Single-residue variants of a nanobody against a YCII-related domain-containing protein

Target sequence: MQYLLSVIDDTPDSGTPEEMVDIDVFNEALQTGGHWVFAGGLGGPDTATVIDGRGAQAVFTDGPFVETKEWLSGFWIIEAPDLDAALKLAAAGSKACNRRVEVRPFL

Starting nanobody (VHH) sequence: QVQLVETGGGLVQPGGSLRLSCTASGFTFKYSNMNWVRQAPGKGLEWLSGIQGNNGNTYYADSVKGRFTISRDNAKNTLYLQMNSLQPDDTAVYFCAKTFFQLIGFSGDEDEYSYWGQGTQVTVSS

Predicted starting complex, target first:
């Protein structure tokens, strides 16, 4: 079963060299453990565009769909047997990136 | 522990060819973006070429495009650089490099966030 691990941040471009090393180590553990599906970093909310194409013409609005003090700065998609396994992996990921991580199961 | 070992350097005449190899260990090679970089005598580092782990896409600096070809063999954990039409200006120490995964944004030069091998000397001389 797949899970989305969302990295929560409140300060743009705040990563440190130590965090980068720790993330590499955690990513390697996911890969060798068979849990790695995909991962990526994201630009901050000021790089977002919302597109509403439901009408006759698409509407494009700069910025995130909701303005908040915290945002998704990066993510992992992992394979895990159950939620308990996913939460353990997420705890290790949270420690590696020194940020809070939200876990949501895929449908 | 990440380790990168370059081989295949040597002395070659102008117009000649060499194939460099970089053997990787300590990480899952197939997921990693890999690069070739060189340092000529008394010069800074010059990025030459990169290959992505996820899709195999390749990129080249203008100075080597058409002459150099990057490739990888994931079964052997080996990165390659085929160098053709070599000229004296290609004389340098050649390094392979693995970049840190950018899960979060950071401020700083991307070259500071790479693992490097010890390099292999390429000398192009008559």
């Amino acid at each position: 079963m797949q899970y989305l691990l969302s990295v929560i941040d409140d300060t743009p471009d705040s990563g440190t060299p130590e965090e980068m090393v720790d993330i590499d180590v955690f990513n390697e553990a996911l890969q060798t453990g068979g849990h790695w599906v995909f991962a990526g970093g994201l630009g901050g909310p000021d790089t977002a565009t919302v597109i509403d194409g439901r009408g006759a013409q698409a509407v494009f609005t700069d910025g995130p769909f909701v303005e908040t003090k915290e945002w998704l700065s990066g993510f992992w998609i992992i394979e895990a047997p159950d939620l308990d396994a996913a939460l353990k992996l997420a705890a290790a990921g949270s420690k590696a990136c020194n940020r809070r991580v939200e876990v949501r199961p895929f449908l | 522990q990440v380790q990168l070992v370059e081989t295949g350097g040597g002395l070659v005449q102008p117009g000649g060819s060499l194939r460099l190899s970089c053997t990787a260990s300590g990480f899952t090679f197939k997921y990693s973006n890999m690069n070739w970089v060189r340092q000529a005598p008394g010069k800074g580092l010059e990025w030459l070429s990169g290959i992505q782990g996820n899709n195999g896409n390749t990129y080249y600096a203008d100075s080597v495009k058409g002459r150099f070809t990057i490739s990888r063999d994931n079964a052997k954990n080996t990165l390659y650089l085929q160098m053709n039409s070599l000229q004296p200006d290609d004389t340098a120490v050649y390094f392979c490099a693995k970049t840190f995964f950018q899960l979060i944004g950071f401020s700083g030069d991307e070259d500071e966030y790479s693992y490097w091998g010890q390099g292999t000397q390429v000398t192009v001389s008559s």

The site on the target comprises a loop around Ser14 and Gly15, a helix running through Met20, Ile23, Asp24, Glu28 and Gln31, the nearby Trp36, and strands bearing Val7, Phe38 to Gly41, and Trp76. The nanobody meets it mainly through CDR3, with CDR1 beside the helix. Residues are numbered sequentially along each chain, not by an antibody scheme. All structures and binding effects described here are computed predictions, with no experimental measurement behind them. Each variant is compared with its parent, the best design up to that point.

Variant 1. Isoleucine 104 in CDR3, which lies against target Gly15, Ile23 and Arg99, is changed to valine. The change is predicted to destabilize the complex, and Ile104 stays. Val104 makes no lasting contact with the target, suggesting that a side chain one carbon smaller no longer reaches this surface.

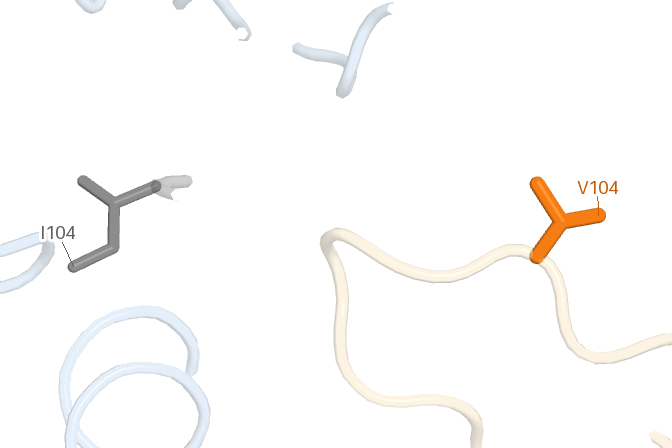
Isoleucine 104 to valine, with the parent laid onto the variant's pose, the old side chain gray and the new one orange; target residues, blue in close-ups, are too distant to appear here. Throughout, dashed lines are the polar contacts of just the one model drawn; the description keeps to bonds found in a majority of the models.

Variant 2. Tyrosine 31 in CDR1, resting against target Gln31 and Trp36, is changed to glutamate. This is predicted to be severely damaging, so the parent is kept. No reliable bound arrangement emerges. One possible reason is that a charged carboxylate is costly to shield from water beside the target's tryptophan ring.

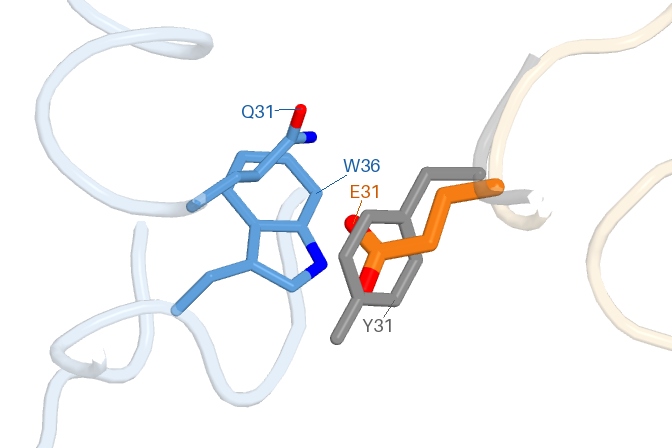
Tyrosine 31 to glutamate, with the variant laid onto the parent's pose beside target Gln31 and Trp36.

Variant 3. Phenylalanine 101 in CDR3 is changed to proline. The phenylalanine contacts target Trp36, Ala39 and Gly40, and its backbone hydrogen-bonds to Asp24. Proline is predicted to be tolerated, without a gain, and is not adopted. Pro101, which has no backbone NH to donate, simply rests against Asp24. The contacts do not explain why these losses cost so little.

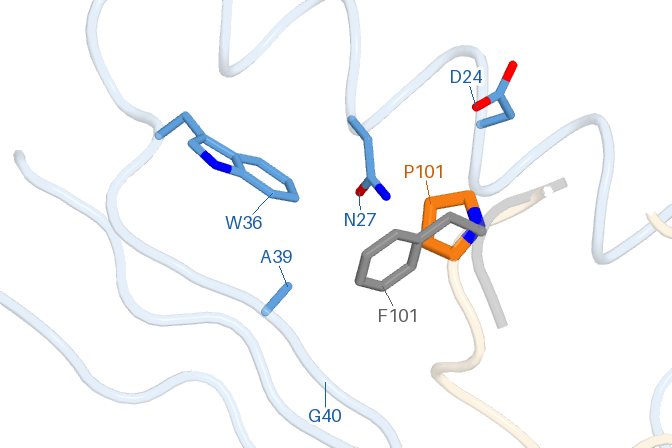
Phenylalanine 101 to proline, with target Asp24, Asn27, Trp36, Ala39 and Gly40.

Variant 4. Tyrosine 31, next to target Gln31 and Trp36, is changed to phenylalanine. Predicted stability is about the same, and the tyrosine remains. Phe31 still touches Gln31 but not Trp36, and nanobody Thr28 loses its packing against Gln31. The tyrosine hydroxyl thus appears dispensable.

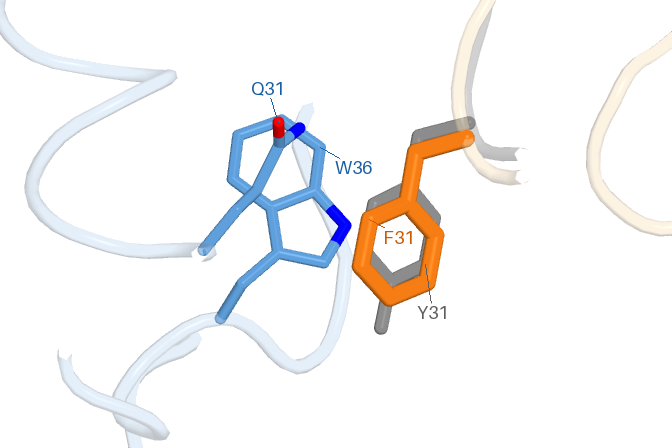
Tyrosine 31 to phenylalanine, with target Gln31 and Trp36.

Variant 5. Tyrosine 31 is changed to isoleucine at the same patch, formed by target Gln31 and Trp36. The change is predicted to be neutral and is not carried forward. Ile31 preserves both contacts, while nanobody Phe106 gains packing against target Thr16 and Pro17, and nanobody Ser107 against Ser14. An aromatic ring does not seem essential at position 31.

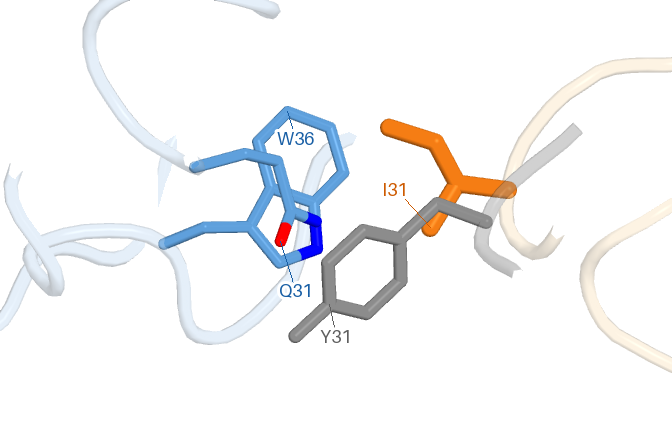
Tyrosine 31 to isoleucine, beside target Gln31 and Trp36.

Variant 6. Leucine 103 in CDR3, seated among target Val7, Ile23 and Trp76, is changed to lysine. A large destabilization is predicted, and the parent stands. The variant cannot be placed on the target with confidence, probably because this nonpolar pocket between helix and strands offers nothing to compensate a buried charge.

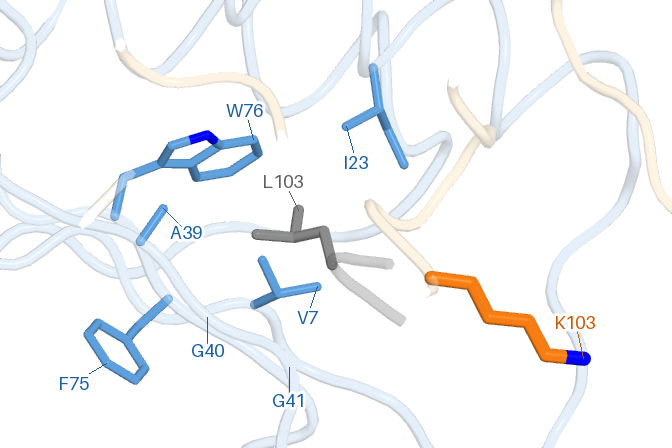
Leucine 103 to lysine, with the variant laid onto the parent's pose among target residues including Val7, Ile23 and Trp76.

Variant 7. Phenylalanine 27 in CDR1, which only grazes target Glu28, is changed to tryptophan. This is predicted to stabilize the complex, and the variant becomes the parent. Trp27 also makes only marginal contact with Glu28, but nanobody Ser107 gains backbone-to-backbone hydrogen bonds with target Asp13 and Gly15, along with packing against Ser14. The larger ring may act indirectly, by adjusting how the binding loops sit.

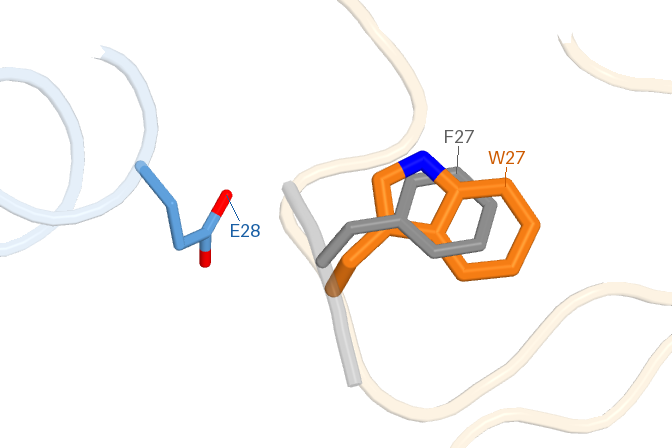
Phenylalanine 27 to tryptophan, with target Glu28.

Variant 8. In the Trp27 parent, tyrosine 31 still contacts target Gln31 and Trp36 and is changed to lysine. The change is predicted to be highly damaging and is discarded. No dependable bound structure is obtained. Taken with the glutamate variant, this suggests that the patch accommodates neither sign of charge.

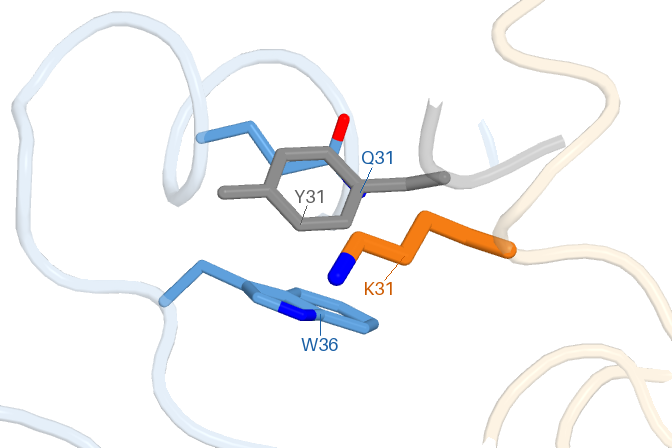
Tyrosine 31 to lysine, with target Gln31 and Trp36.

Variant 9. Serine 107 in CDR3 is changed to arginine. The serine pairs its backbone with those of target Asp13 and Gly15, touches Ser14, and hydrogen-bonds through its hydroxyl to the Gly15 backbone. Arginine is predicted to be tolerated but no better, so Ser107 stays. Arg107 retains the Ser14 contact and the backbone bond with Gly15. Reliance on main-chain atoms may explain why so different a side chain fits.

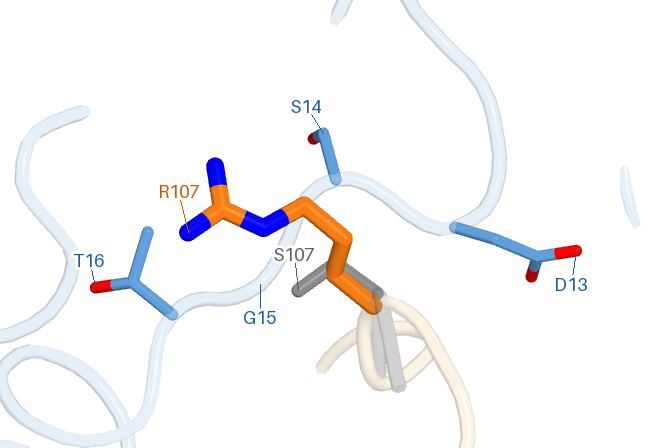
Serine 107 to arginine, with target Asp13, Ser14, Gly15 and Thr16.

Variant 10. Glutamate 112, a CDR3 residue with no persistent target contact, is changed to arginine. The charge reversal is predicted to be advantageous, and Arg112 joins Trp27 in the parent. The arginine has no persistent contact either, so direct interactions do not account for the gain. Making the acidic CDR3 less negative might ease repulsion from the acidic target helix, or alter the loop's preferred shape.

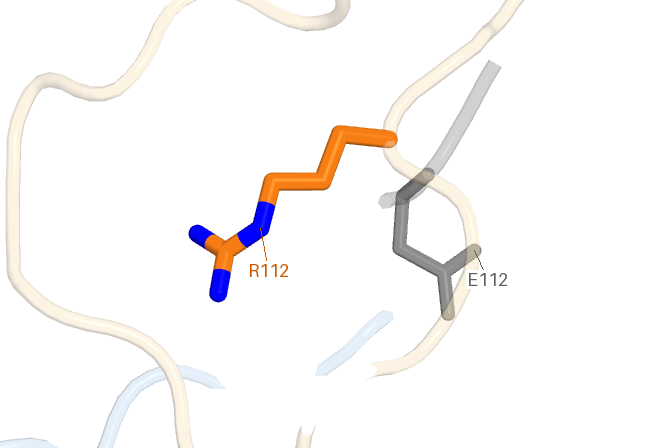
Glutamate 112 to arginine, with no target residue near enough to be drawn.

Variant 11. Tyrosine 31, packed against target Gln31 and Trp36, is changed to leucine. The complex is predicted to be strongly destabilized, and the tyrosine is retained. Leu31 touches Gln31 alone. Losing Trp36 is not a sufficient explanation, since phenylalanine lost it without penalty. Side-chain shape may matter, as may the background: phenylalanine and isoleucine were tried in an earlier parent.

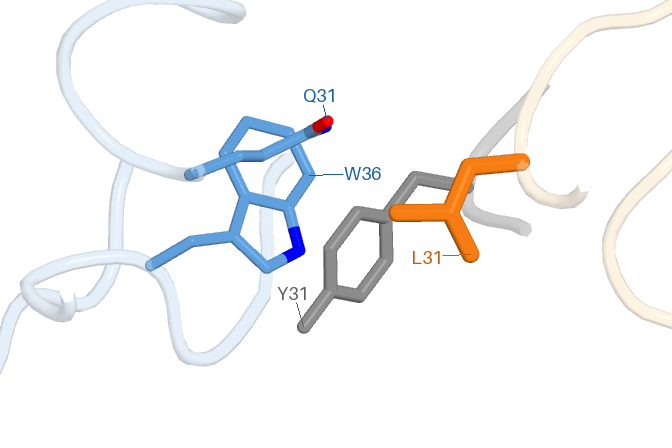
Tyrosine 31 to leucine, beside target Gln31 and Trp36.

Variant 12. Serine 107, whose backbone in the current parent bonds with that of target Asp13, is changed to threonine. Essentially no effect on stability is predicted, and the parent is unchanged. Thr107 only brushes target Asp13, Ser14 and Gly15. As with arginine, the Asp13 bond disappears at no evident cost, implying that it contributes little.

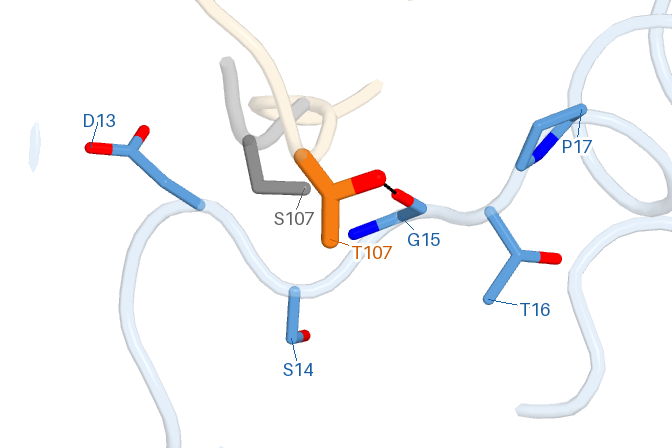
Serine 107 to threonine, with target Asp13 through Pro17.

Variant 13. Tryptophan 27, in glancing contact with target Glu28, is changed to glycine. This is predicted to be very damaging, and Trp27 is kept. The faint Glu28 contact persists, and nanobody Thr28 even gains a hydrogen bond to target Gln31, so the contacts leave the result unexplained. A bulky residue here plausibly supports CDR1 from within, whereas glycine would leave a gap and loosen the backbone.

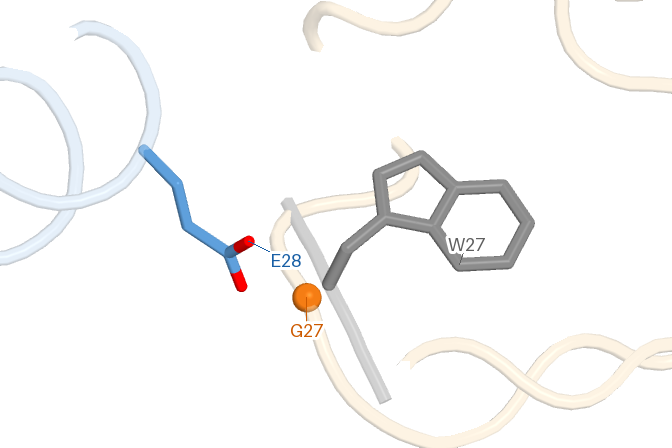
Tryptophan 27 to glycine, with target Glu28.

Variant 14. Leucine 103, in the pocket of target Val7, Ile23 and Trp76, is changed to phenylalanine. The change is predicted to destabilize the complex greatly and is dropped. Phe103 keeps those neighbors and also reaches Gly40, Gly74 and Phe75. The added contacts probably reflect crowding against the strands by a ring too large for the space.

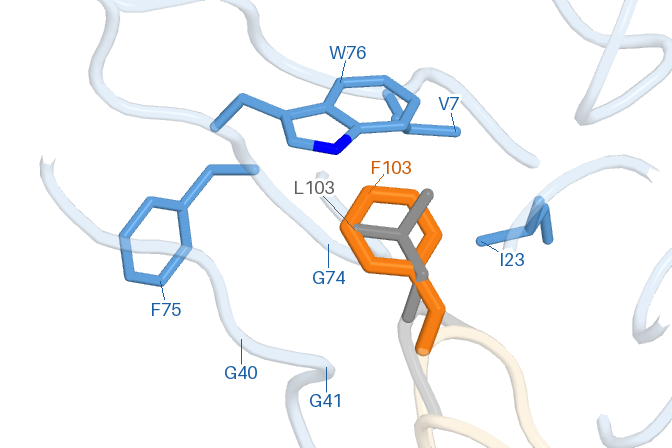
Leucine 103 to phenylalanine, with target Val7, Ile23, Gly40, Gly41 and Gly74 through Trp76.

Variant 15. Phenylalanine 106 in CDR3, which in this parent leans on target Thr16 and Met20, is changed to serine. Severe damage to binding is predicted, leaving the parent in place. Ser106 holds no steady contact with the target. A small polar group presumably cannot replace the ring's nonpolar packing against the methionine.

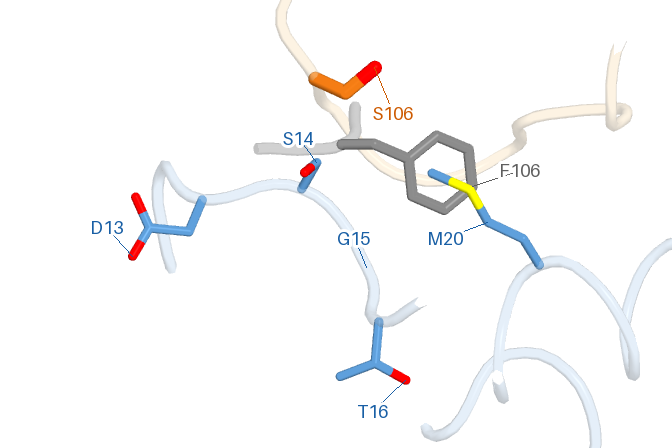
Phenylalanine 106 to serine, with target Asp13 through Thr16 and Met20.

Variant 16. Asparagine 54 in CDR2, which touches target Phe38, is changed to glutamine. The change is predicted to stabilize the complex and is carried forward with Trp27 and Arg112. Gln54 packs against both Trp36 and Phe38 and hydrogen-bonds to Trp36 and the backbone of Ala39. The extra methylene likely brings the amide within reach of partners that asparagine misses.

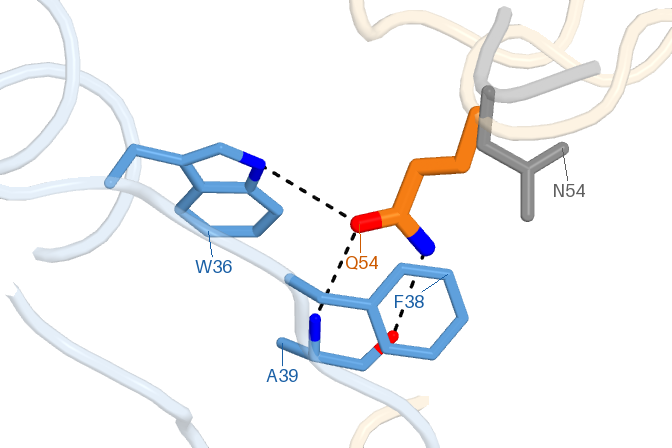
Asparagine 54 to glutamine, with target Trp36, Phe38 and Ala39.

Variant 17. Phenylalanine 101, which covers target Trp36, Ala39 and Gly40 and bonds through its backbone to Asp24, is changed to methionine. This is predicted to be damaging, and Phe101 stays. Met101 keeps only Trp36 and Ala39. Nearby in the nanobody, Leu103 trades target Val7 for Gly40 and Gly105 loses its backbone bond with Ser14, while Phe100 and Ile104 gain contacts with target Asp24 and Glu19, respectively. Since proline gave up more local packing without penalty, this wider CDR3 rearrangement may be the cause.

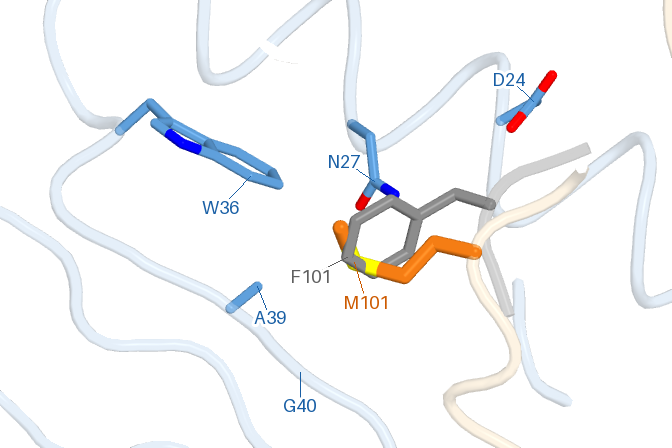
Phenylalanine 101 to methionine, with target Asp24, Asn27, Trp36, Ala39 and Gly40.

Variant 18. Leucine 103, surrounded by target Val7, Ile23 and Trp76, is changed to tyrosine. A much less stable complex is predicted, and the leucine remains. The nanobody shifts, with Tyr103 lying against target Met20 instead. Nanobody Gln54 bonds to the backbone of Val37 in place of Ala39, and Phe101 gains contact with Ile23. Nanobody Gln102 loses its backbone pairing with Gly41, and Ile104 its contact with Gly15. The bulky, polar-tipped ring appears not to fit the pocket.

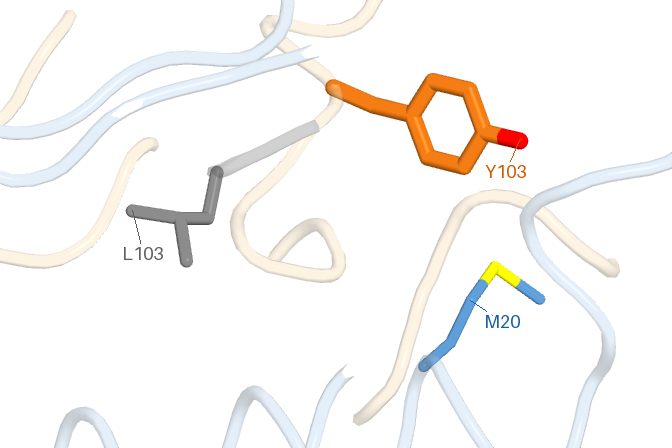
Leucine 103 to tyrosine, with the parent laid onto the variant's pose and target Met20 drawn.

The best design overall is variant 16, which combines phenylalanine 27 to tryptophan, asparagine 54 to glutamine and glutamate 112 to arginine. It is predicted to form a far more stable complex than the starting nanobody, and its interface is modelled with confidence.

Final nanobody sequence: QVQLVETGGGLVQPGGSLRLSCTASGWTFKYSNMNWVRQAPGKGLEWLSGIQGQNGNTYYADSVKGRFTISRDNAKNTLYLQMNSLQPDDTAVYFCAKTFFQLIGFSGDEDRYSYWGQGTQVTVSS

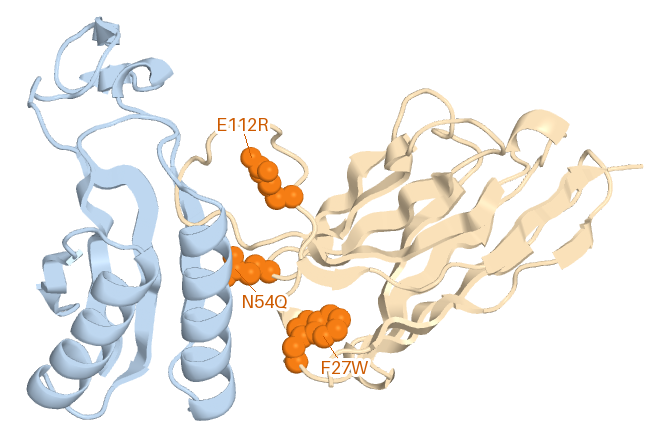
The whole final complex, with the target pale blue, the nanobody pale orange and the side chains that differ from the start as orange spheres.

Against this target, the predictions favor a CDR3 with closely fitted nonpolar side chains: leucine at 103 for the pocket of target Val7, Ile23 and Trp76, isoleucine at 104 to reach Gly15, Ile23 and Arg99, and phenylalanine at 106 against Met20. Around these, nanobody Gln102, Gly105 and Ser107 pair with the target backbone, and position 107 also accepts arginine or threonine. The salt bridge from nanobody Lys98 to Asp24, the hydrogen bonds from Thr28 to Glu28 and the packing of Phe100 against Met20 and Val21 are present in the final model, though those positions were not varied.

Outside this core, the predictions favor glutamine at 54 for hydrogen bonds to target Trp36 and Ala39, and tyrosine, phenylalanine or isoleucine at 31. Tryptophan at 27 and arginine at 112 are also preferred, apparently for indirect reasons. The predictions disfavor lysine or an aromatic ring at 103, a charged residue or leucine at 31, and methionine at 101, where phenylalanine and proline fare alike. They also argue against shrinking position 27 to glycine, 104 to valine or 106 to serine.